# Redesigning a minibinder for a Streptomyces DUF4145 domain-containing protein

Target sequence: MKQLDIARRRAQPNRLIEVRHVALGLRDDLVAGWVESVVELVHADTYSDYLEMADGLLAKGYKDAAAVITGTSLEVHVRALCVKSGVATAVAGKPKKADTMNADLKKAGVYDGLQQKQVTAWMDLRNKAAHGNYGDYDEHQVRLFIDGVQAFLMKYPA

Starting binder: MTEREEKLARAEAALEHVAEQAKKNERKIAELKRQGISERQQYLLRKPFADHVQVVLDQIERQL

Backbone model:
């Protein structure tokens, strides 16, 4: 909430006060590049919590939310695997897409082509849920998705 | 129990489950804050959780 309020004030720049706030924001953005890596490491310790959230939501009849949360946790973990393995997570200053990181991890030998195909299929399911294609999957597929991602996290710790 | 009552009970249980996860997330942020993370770092930790909560609320609304 505080960062949103700061961003709104920046939309109305003013002389010295706004220049100082812009400069402090630039410093924080440079630090944030470093901090995003720290946040990803801390978030990796909590992936099981988000998967428990998804599991509970599925059990309560909310497969779409469960699929989105599971897929987001998978992508964060794939990115953490890149960091651990020395695989770049950005291209031309932009974060790599999940498909690119997945292919790069296979190319780097972190996991094999069968695992790469499984990760691709999981990301496709998450994309269906994120894009509102709720009829393209069912609760059973989401159950398998959650369980499979939980096993993947254990097999490939970041 | 009617179908409507069942849907409301599931929605309430889902929101309680999310509230428990929110408490976990805030405890982790509080610990990191004691270690000196900035307000921007705290935002970056809260934003993904807030996005997950919104996805849950959107689906609950579709099913009620």
């Amino acid at each position: 909430m505080k960062q949103l309020d700061i961003a709104r004030r920046r939309a109305q720049p003013n002389r010295l006060i706004e220049v100082r706030h812009v400069a402090l924001g630039l410093r924080d953005d440079l630090v944030a590049g470093w901090v995003e890596s720290v946040v990803e490491l801390v978030h990796a310790d909590t992936y099981s919590d988000y998967l428990e959230m998804a599991d509970g939501l599925l059990a309560k009849g909310y497969k779409d939310a469960a699929a989105v949360i599971t897929g987001t946790s998978l992508e964060v973990h794939v990115r953490a695997l890149c960091v651990k393995s020395g695989v770049a997570t950005a291209v031309a200053g932009k974060p790599k897409k999940a498909d690119t990181m997945n292919a790069d991890l296979k190319k780097a030998g972190v996991y094999d082509g069968l695992q790469q195909k499984q990760v691709t299929a999981w990301m496709d399911l998450r994309n269906k849920a994120a894009h509102g294609n709720y009829g393209d999957y069912d609760e059973h597929q989401v159950r398998l998705f959650i369980d499979g991602v939980q096993a993947f996290l254990m097999k490939y710790p970041a | 129990m009617t179908e409507r009552e069942e849907k409301l009970a599931r929605a309430e249980a889902a929101l309680e489950h999310v509230a428990e996860q929110a408490k976990k997330n805030e405890r982790k942020i509080a610990e990191l804050k004691r270690q000196g993370i900035s307000e921007r770092q705290q935002y970056l930790l809260r934003k993904p959780f807030a996005d997950h909560v919104q996805v849950v609320l959107d689906q609950i609304e579709r099913q009620l």

Every structure and every effect on binding described here was predicted by computation, and none was measured.

## 1. Q63M

Binder Q63, at the end of the second helix, hydrogen-bonded to the backbone of target G61 and lay against target Y62. Methionine was predicted to be severely damaging, and the starting design remained the incumbent.

No reliable binding pose emerged. Methionine is about as long as glutamine but lacks its amide, so the hydrogen bond to this target loop probably mattered.

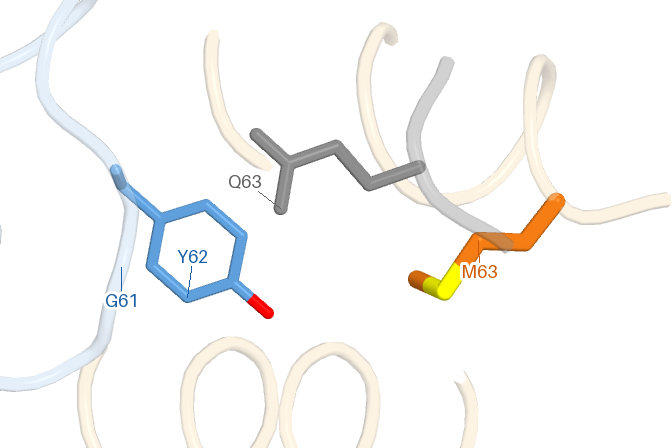
Q63M beside target G61 and Y62, with the old side chain in gray, the new one in orange and target residues in blue. These views use one predicted model apiece and draw its polar contacts as dashes; some don't hold up in repeat predictions, and the text doesn't count them.

## 2. A11L

In the binder's first helix, A11 made a backbone hydrogen bond with target Y62. The calculation strongly disfavored leucine, and alanine stayed.

The variant could not be placed with confidence. Leucine has the same backbone groups as alanine, which suggests that its bulk obstructed a close approach to the tyrosine.

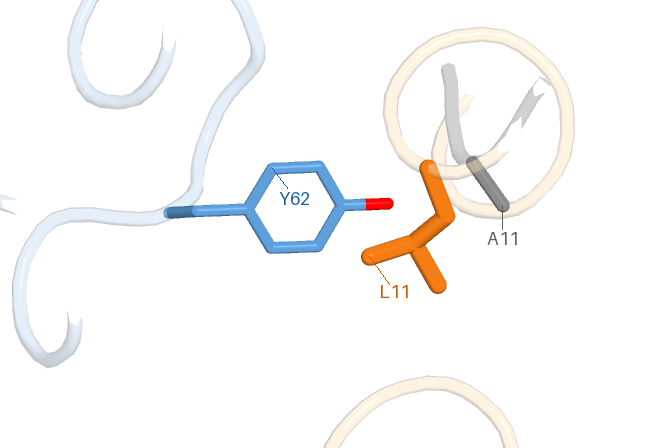
A11L next to target Y62.

## 3. K24N/E39L/I60S/R62W

Binder K24 formed salt bridges with target D49 and E52, E39 had no lasting contact, and I60 rested on target Y62. Binder R62 paired with target D64 and both touched and hydrogen-bonded to target Y134. Together, the substitutions were expected to hurt badly and were discarded.

The complex had no dependable model. Removing two positive charges that faced acidic residues, along with a hydrophobic contact, offers several explanations that this variant cannot separate.

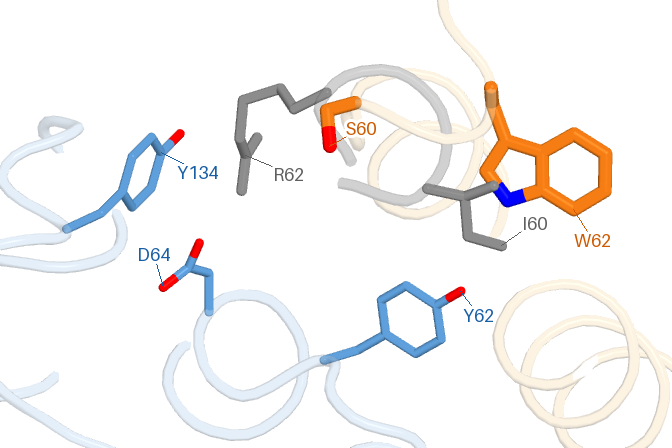
R62W and I60S with target Y62, D64 and Y134.

## 4. Q21K

Binder Q21 lay against target M53, midway along the first helix. Lysine was predicted to be neutral, so the incumbent was unchanged.

K21 kept the M53 contact and formed a salt bridge with target E52, while binder K24 lost its own bridge to that glutamate. One lysine apparently took over from another with no net gain.

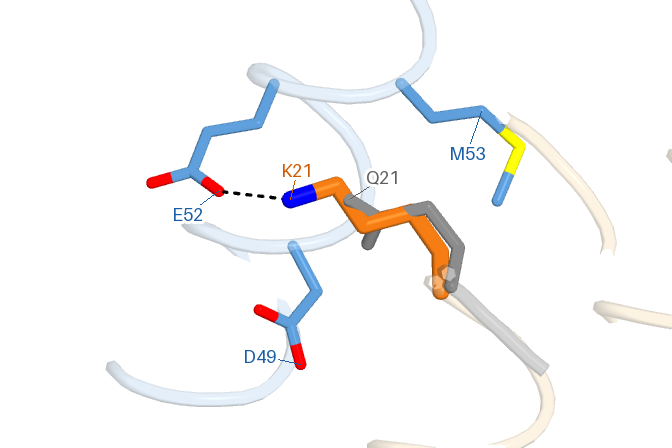
Q21K near target D49, E52 and M53.

## 5. A13I/K28Q/L32M/Q63S

Binder A13 touched target K60, K28 paired with target D49, L32 had no regular partner, and Q63 held the target loop at G61 and Y62. This combination was predicted to be highly deleterious and was dropped.

Its position on the target was unresolved. Glutamine cannot form a salt bridge and serine may be too short to reach the loop, but neither can be singled out.

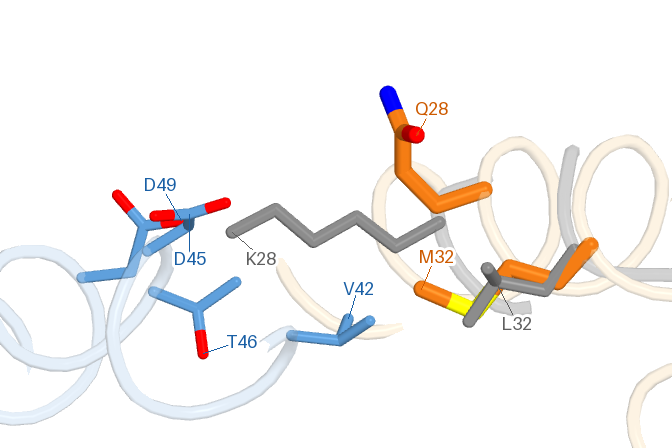
K28Q and L32M with target V42, D45, T46 and D49.

## 6. P48Q

P48, in the binder's second helix, made no consistent contact with the target. With glutamine, the modelled interaction got stronger, and this variant became the incumbent.

Q48 reached the ring of target Y50. Beyond adding that contact, it may have steadied the helix by restoring the backbone hydrogen-bond donor that proline lacks.

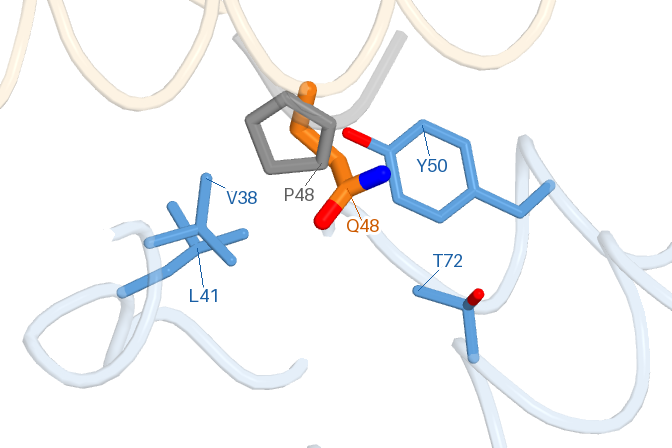
P48Q among target V38, L41, Y50 and T72.

## 7. V55I/V56P/L57M/L64Y

Binder V55 sat against target A65 and V68, and V56 against target L57. The binder's own L57 and L64 touched target L24 and L16, respectively. The calculation heavily disfavored the set, leaving the incumbent in place.

No convincing complex was found. Proline inside the contacting helix is a plausible culprit because it disrupts backbone hydrogen bonding, although it was never tested alone.

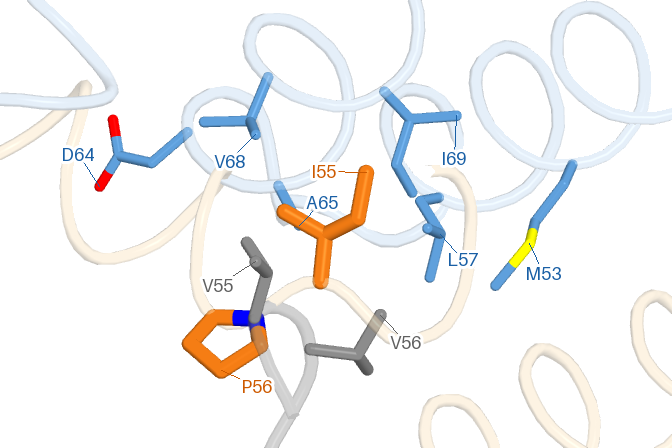
V56P and V55I facing target M53, L57, A65, V68 and I69.

## 8. E12L/E26L/Q48I/Q63H

Binder E12 grazed target R9, and E26 had no stable partner. Q48 leaned on target Y50, and Q63 on target Y62. These substitutions were predicted to be very damaging, and none was kept.

The binding pose became uncertain. Four polar side chains changed at once, three of them to hydrophobic ones, so the cause cannot be assigned.

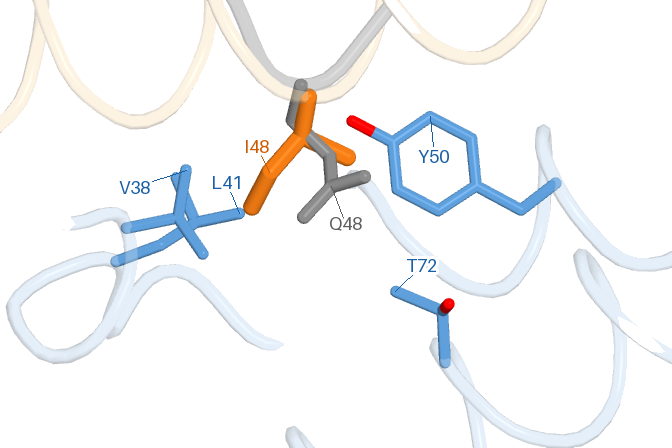
Q48I with target V38, L41, Y50 and T72.

## 9. K28R

In the incumbent, binder K28 lay against target D45 and formed a salt bridge with it. Arginine was predicted to be advantageous and was carried forward.

R28 retained both interactions and added a salt bridge to target D49. Its broad guanidinium group probably spans these two aspartates, one helical turn apart, more easily than lysine's single amino group.

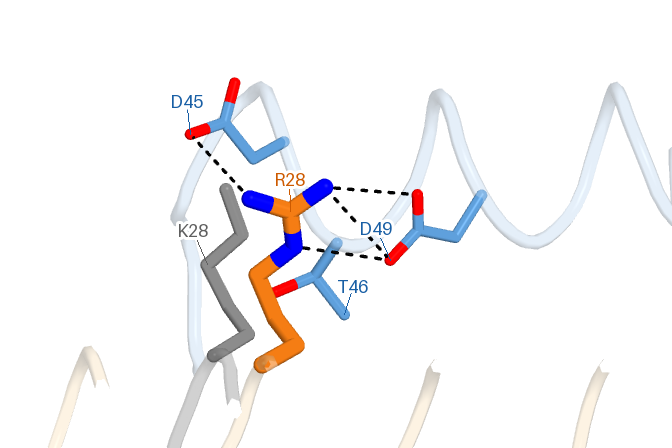
K28R beside target D45, T46 and D49.

## 10. E26D/Q48N/L57I/Q63Y

Binder E26 still had no partner, Q48 touched target Y50 and T72, L57 touched target R20, and Q63 touched target Y62. The modelled interaction got much weaker, and the variant was set aside.

The binder shifted. N48 met target L41 and hydrogen-bonded to target Y50, I57 moved to target A23 and R27, and Y63 added a hydrogen bond to target D64. However, binder H52 left target M53, and binder Q59 lost its contacts with target Y62 and the D64 backbone. These losses may have outweighed the gains.

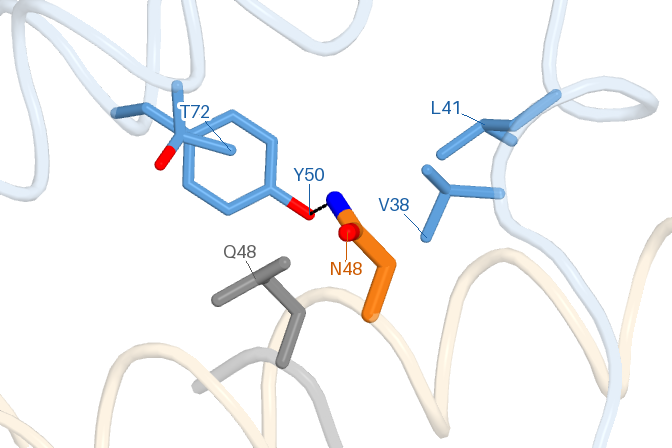
Q48N near target V38, L41, Y50 and T72.

## 11. L15V

Binder L15 only brushed target V19. Valine was expected to hurt substantially, so leucine was retained.

V15 touched target L16 in a shifted pose, where binder Q59 lost its contact with target Y62 and its hydrogen bonds to target D64. Shorter, β-branched valine suits helices less well and may have altered the binder's own packing, with consequences far from the substitution.

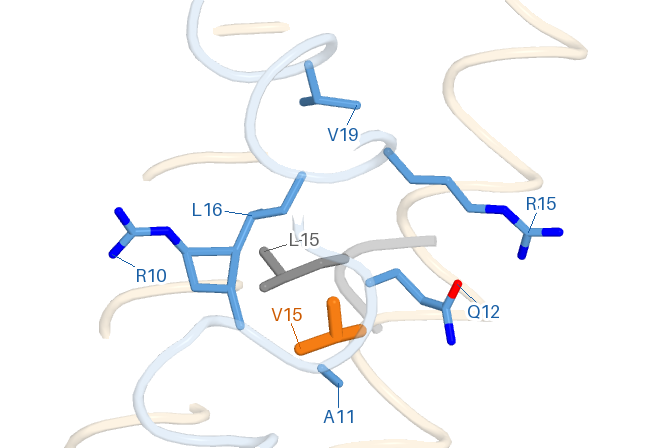
L15V with target R15, L16 and V19.

## 12. Q59I

Binder Q59 nestled against target Y62 and D64, hydrogen-bonding to the D64 side chain and the backbone of D64 and A65. Isoleucine was predicted to be strongly deleterious and was rejected.

I59 touched target D64, A65 and V68 but made none of those hydrogen bonds. The pose moved, and binder R62 lost its salt bridge to target D64. The exposed backbone at the start of this target helix appears to need a polar partner.

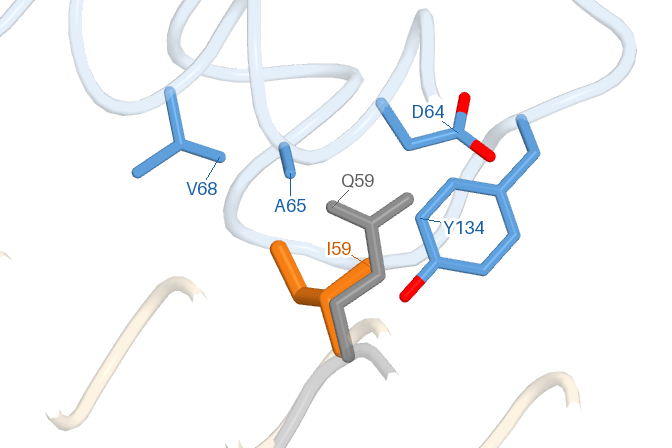
Q59I against target D64, A65, V68 and Y134.

## 13. A22R

Binder A22 had no persistent contact with the target. Arginine was predicted to be tolerated, without enough benefit to replace the incumbent.

R22 found no partner either, although the pose shifted and binder Q48 gained a hydrogen bond to target Y50. The position probably contributes little directly.

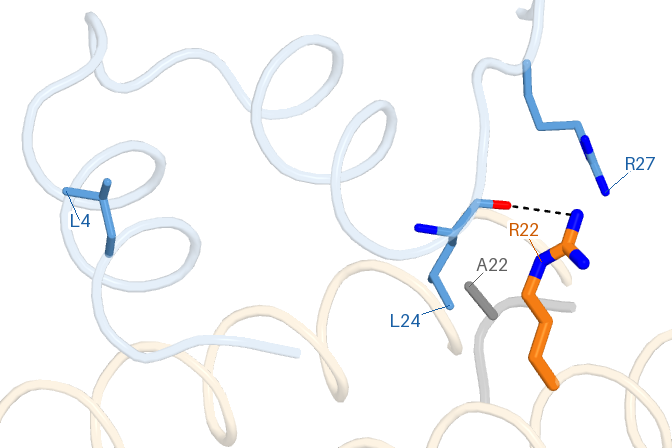
A22R with target L4, L24 and R27.

## 14. V55D

Binder V55 covered target A65 and V68. Aspartate was sharply disfavored by the calculation, and valine remained.

No trustworthy pose was obtained. Burying a carboxylate against nonpolar side chains strips away its water without supplying a partner, and nearby target D64 may have added repulsion.

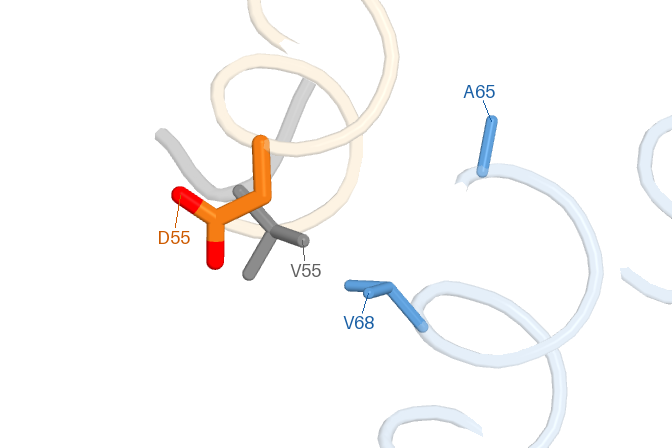
V55D opposite target A65 and V68.

## 15. Q41N

Binder Q41 did not regularly reach the target. Shortening it to asparagine was predicted to make little difference, and the incumbent stood.

In a shifted pose, N41 skimmed target S37 and L41, while binder H52 lost touch with target M53. This peripheral position seemed to accept either amide.

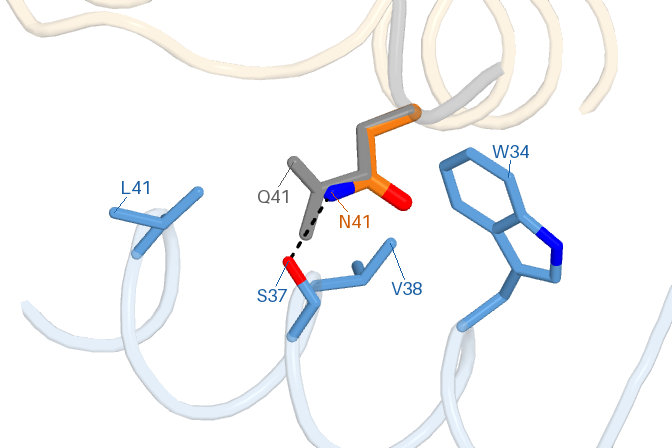
Q41N near target W34, S37, V38 and L41.

## 16. R4Q/Q21Y/K47R/Q59E

Binder R4 had no steady partner, Q21 touched target M53, and K47 lightly contacted target V31. Q59 lay against target Y62 and hydrogen-bonded to target D64 and A65. The combination was predicted to be beneficial and became the new incumbent.

Neither Q4 nor R47 made a lasting contact. Y21 spread across target D49, E52 and M53 and hydrogen-bonded to E52. E59 bonded to the backbone of target K63 as well as D64 and A65, despite lying near the like charge of D64. A carboxylate suits the free backbone NH groups at a helix start, and tyrosine covers more surface than glutamine. Either could explain the gain, but neither was isolated.

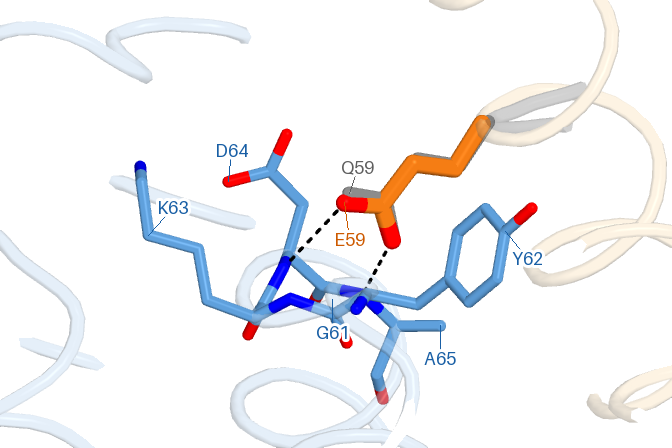
Q59E beside target G61, Y62, K63, D64 and A65.

## 17. F49I

Binder F49 rested on target M53. The modelled interaction got weaker with isoleucine, so phenylalanine was kept.

I49 touched target L30 instead, and the binder moved. Binder H52 lost target M53, and Y21 lost target E52. The aromatic ring probably helped seat both helices around the methionine.

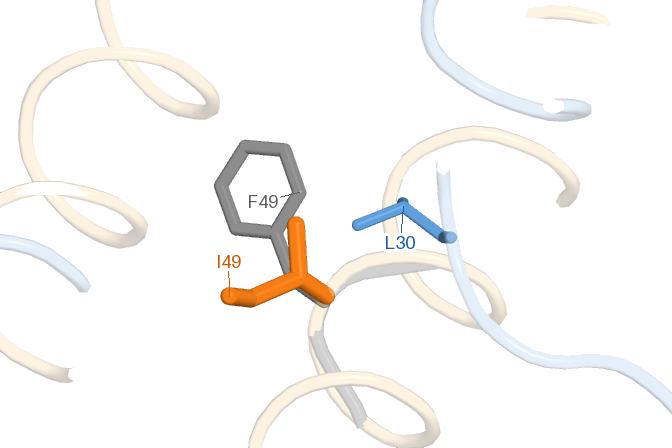
F49I with target L30.

## The final design and what the target wants

The best design was variant 16, carrying R4Q/Q21Y/K28R/K47R/P48Q/Q59E. Its interface was modelled with confidence, and its predicted binding was far better than that of the starting design.

Final binder: MTEQEEKLARAEAALEHVAEYAKKNERRIAELKRQGISERQQYLLRRQFADHVQVVLDEIERQL

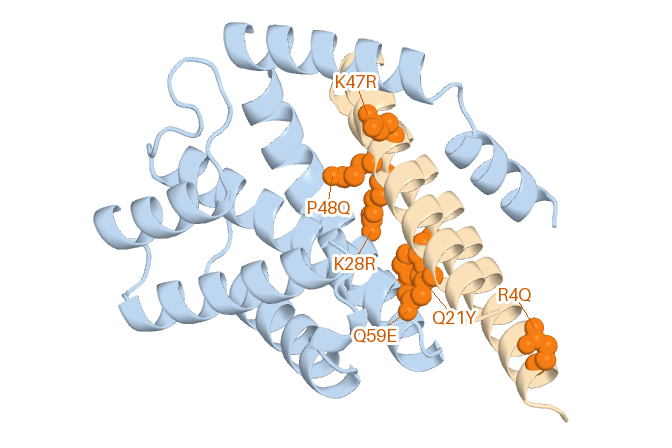
The final complex, with the target in pale blue, the binder in pale orange and side chains that differ from the start as orange spheres.

The predictions favored a well-covered nonpolar center. Binder H17, Y21, F49 and H52 surrounded target M53, with the aromatic ring preferred over isoleucine at 49. Compact hydrophobic side chains at binder 55 and 56 met target A65, V68 and L57, and glutamine was favored over proline at 48, beside target Y50.

Along the target's acidic stretch of D45, D49 and E52, the favored design placed positive charges at binder 24 and 28, with arginine at 28 reaching two aspartates. An extra lysine at 21 brought no predicted gain.

Around the target's G61–A65 segment, the calculation favored hydrogen-bonding side chains: glutamate or glutamine at binder 59 and glutamine at 63. Small A11 and hydrophobic I60 flanked target Y62, while binder R62 engaged target D64 and Y134.

The predictions argued against bulk at binder 11, a negative charge at 55, nonpolar replacements at 59 or 63, and valine in place of L15. New contacts were generally not enough when existing ones were lost in exchange.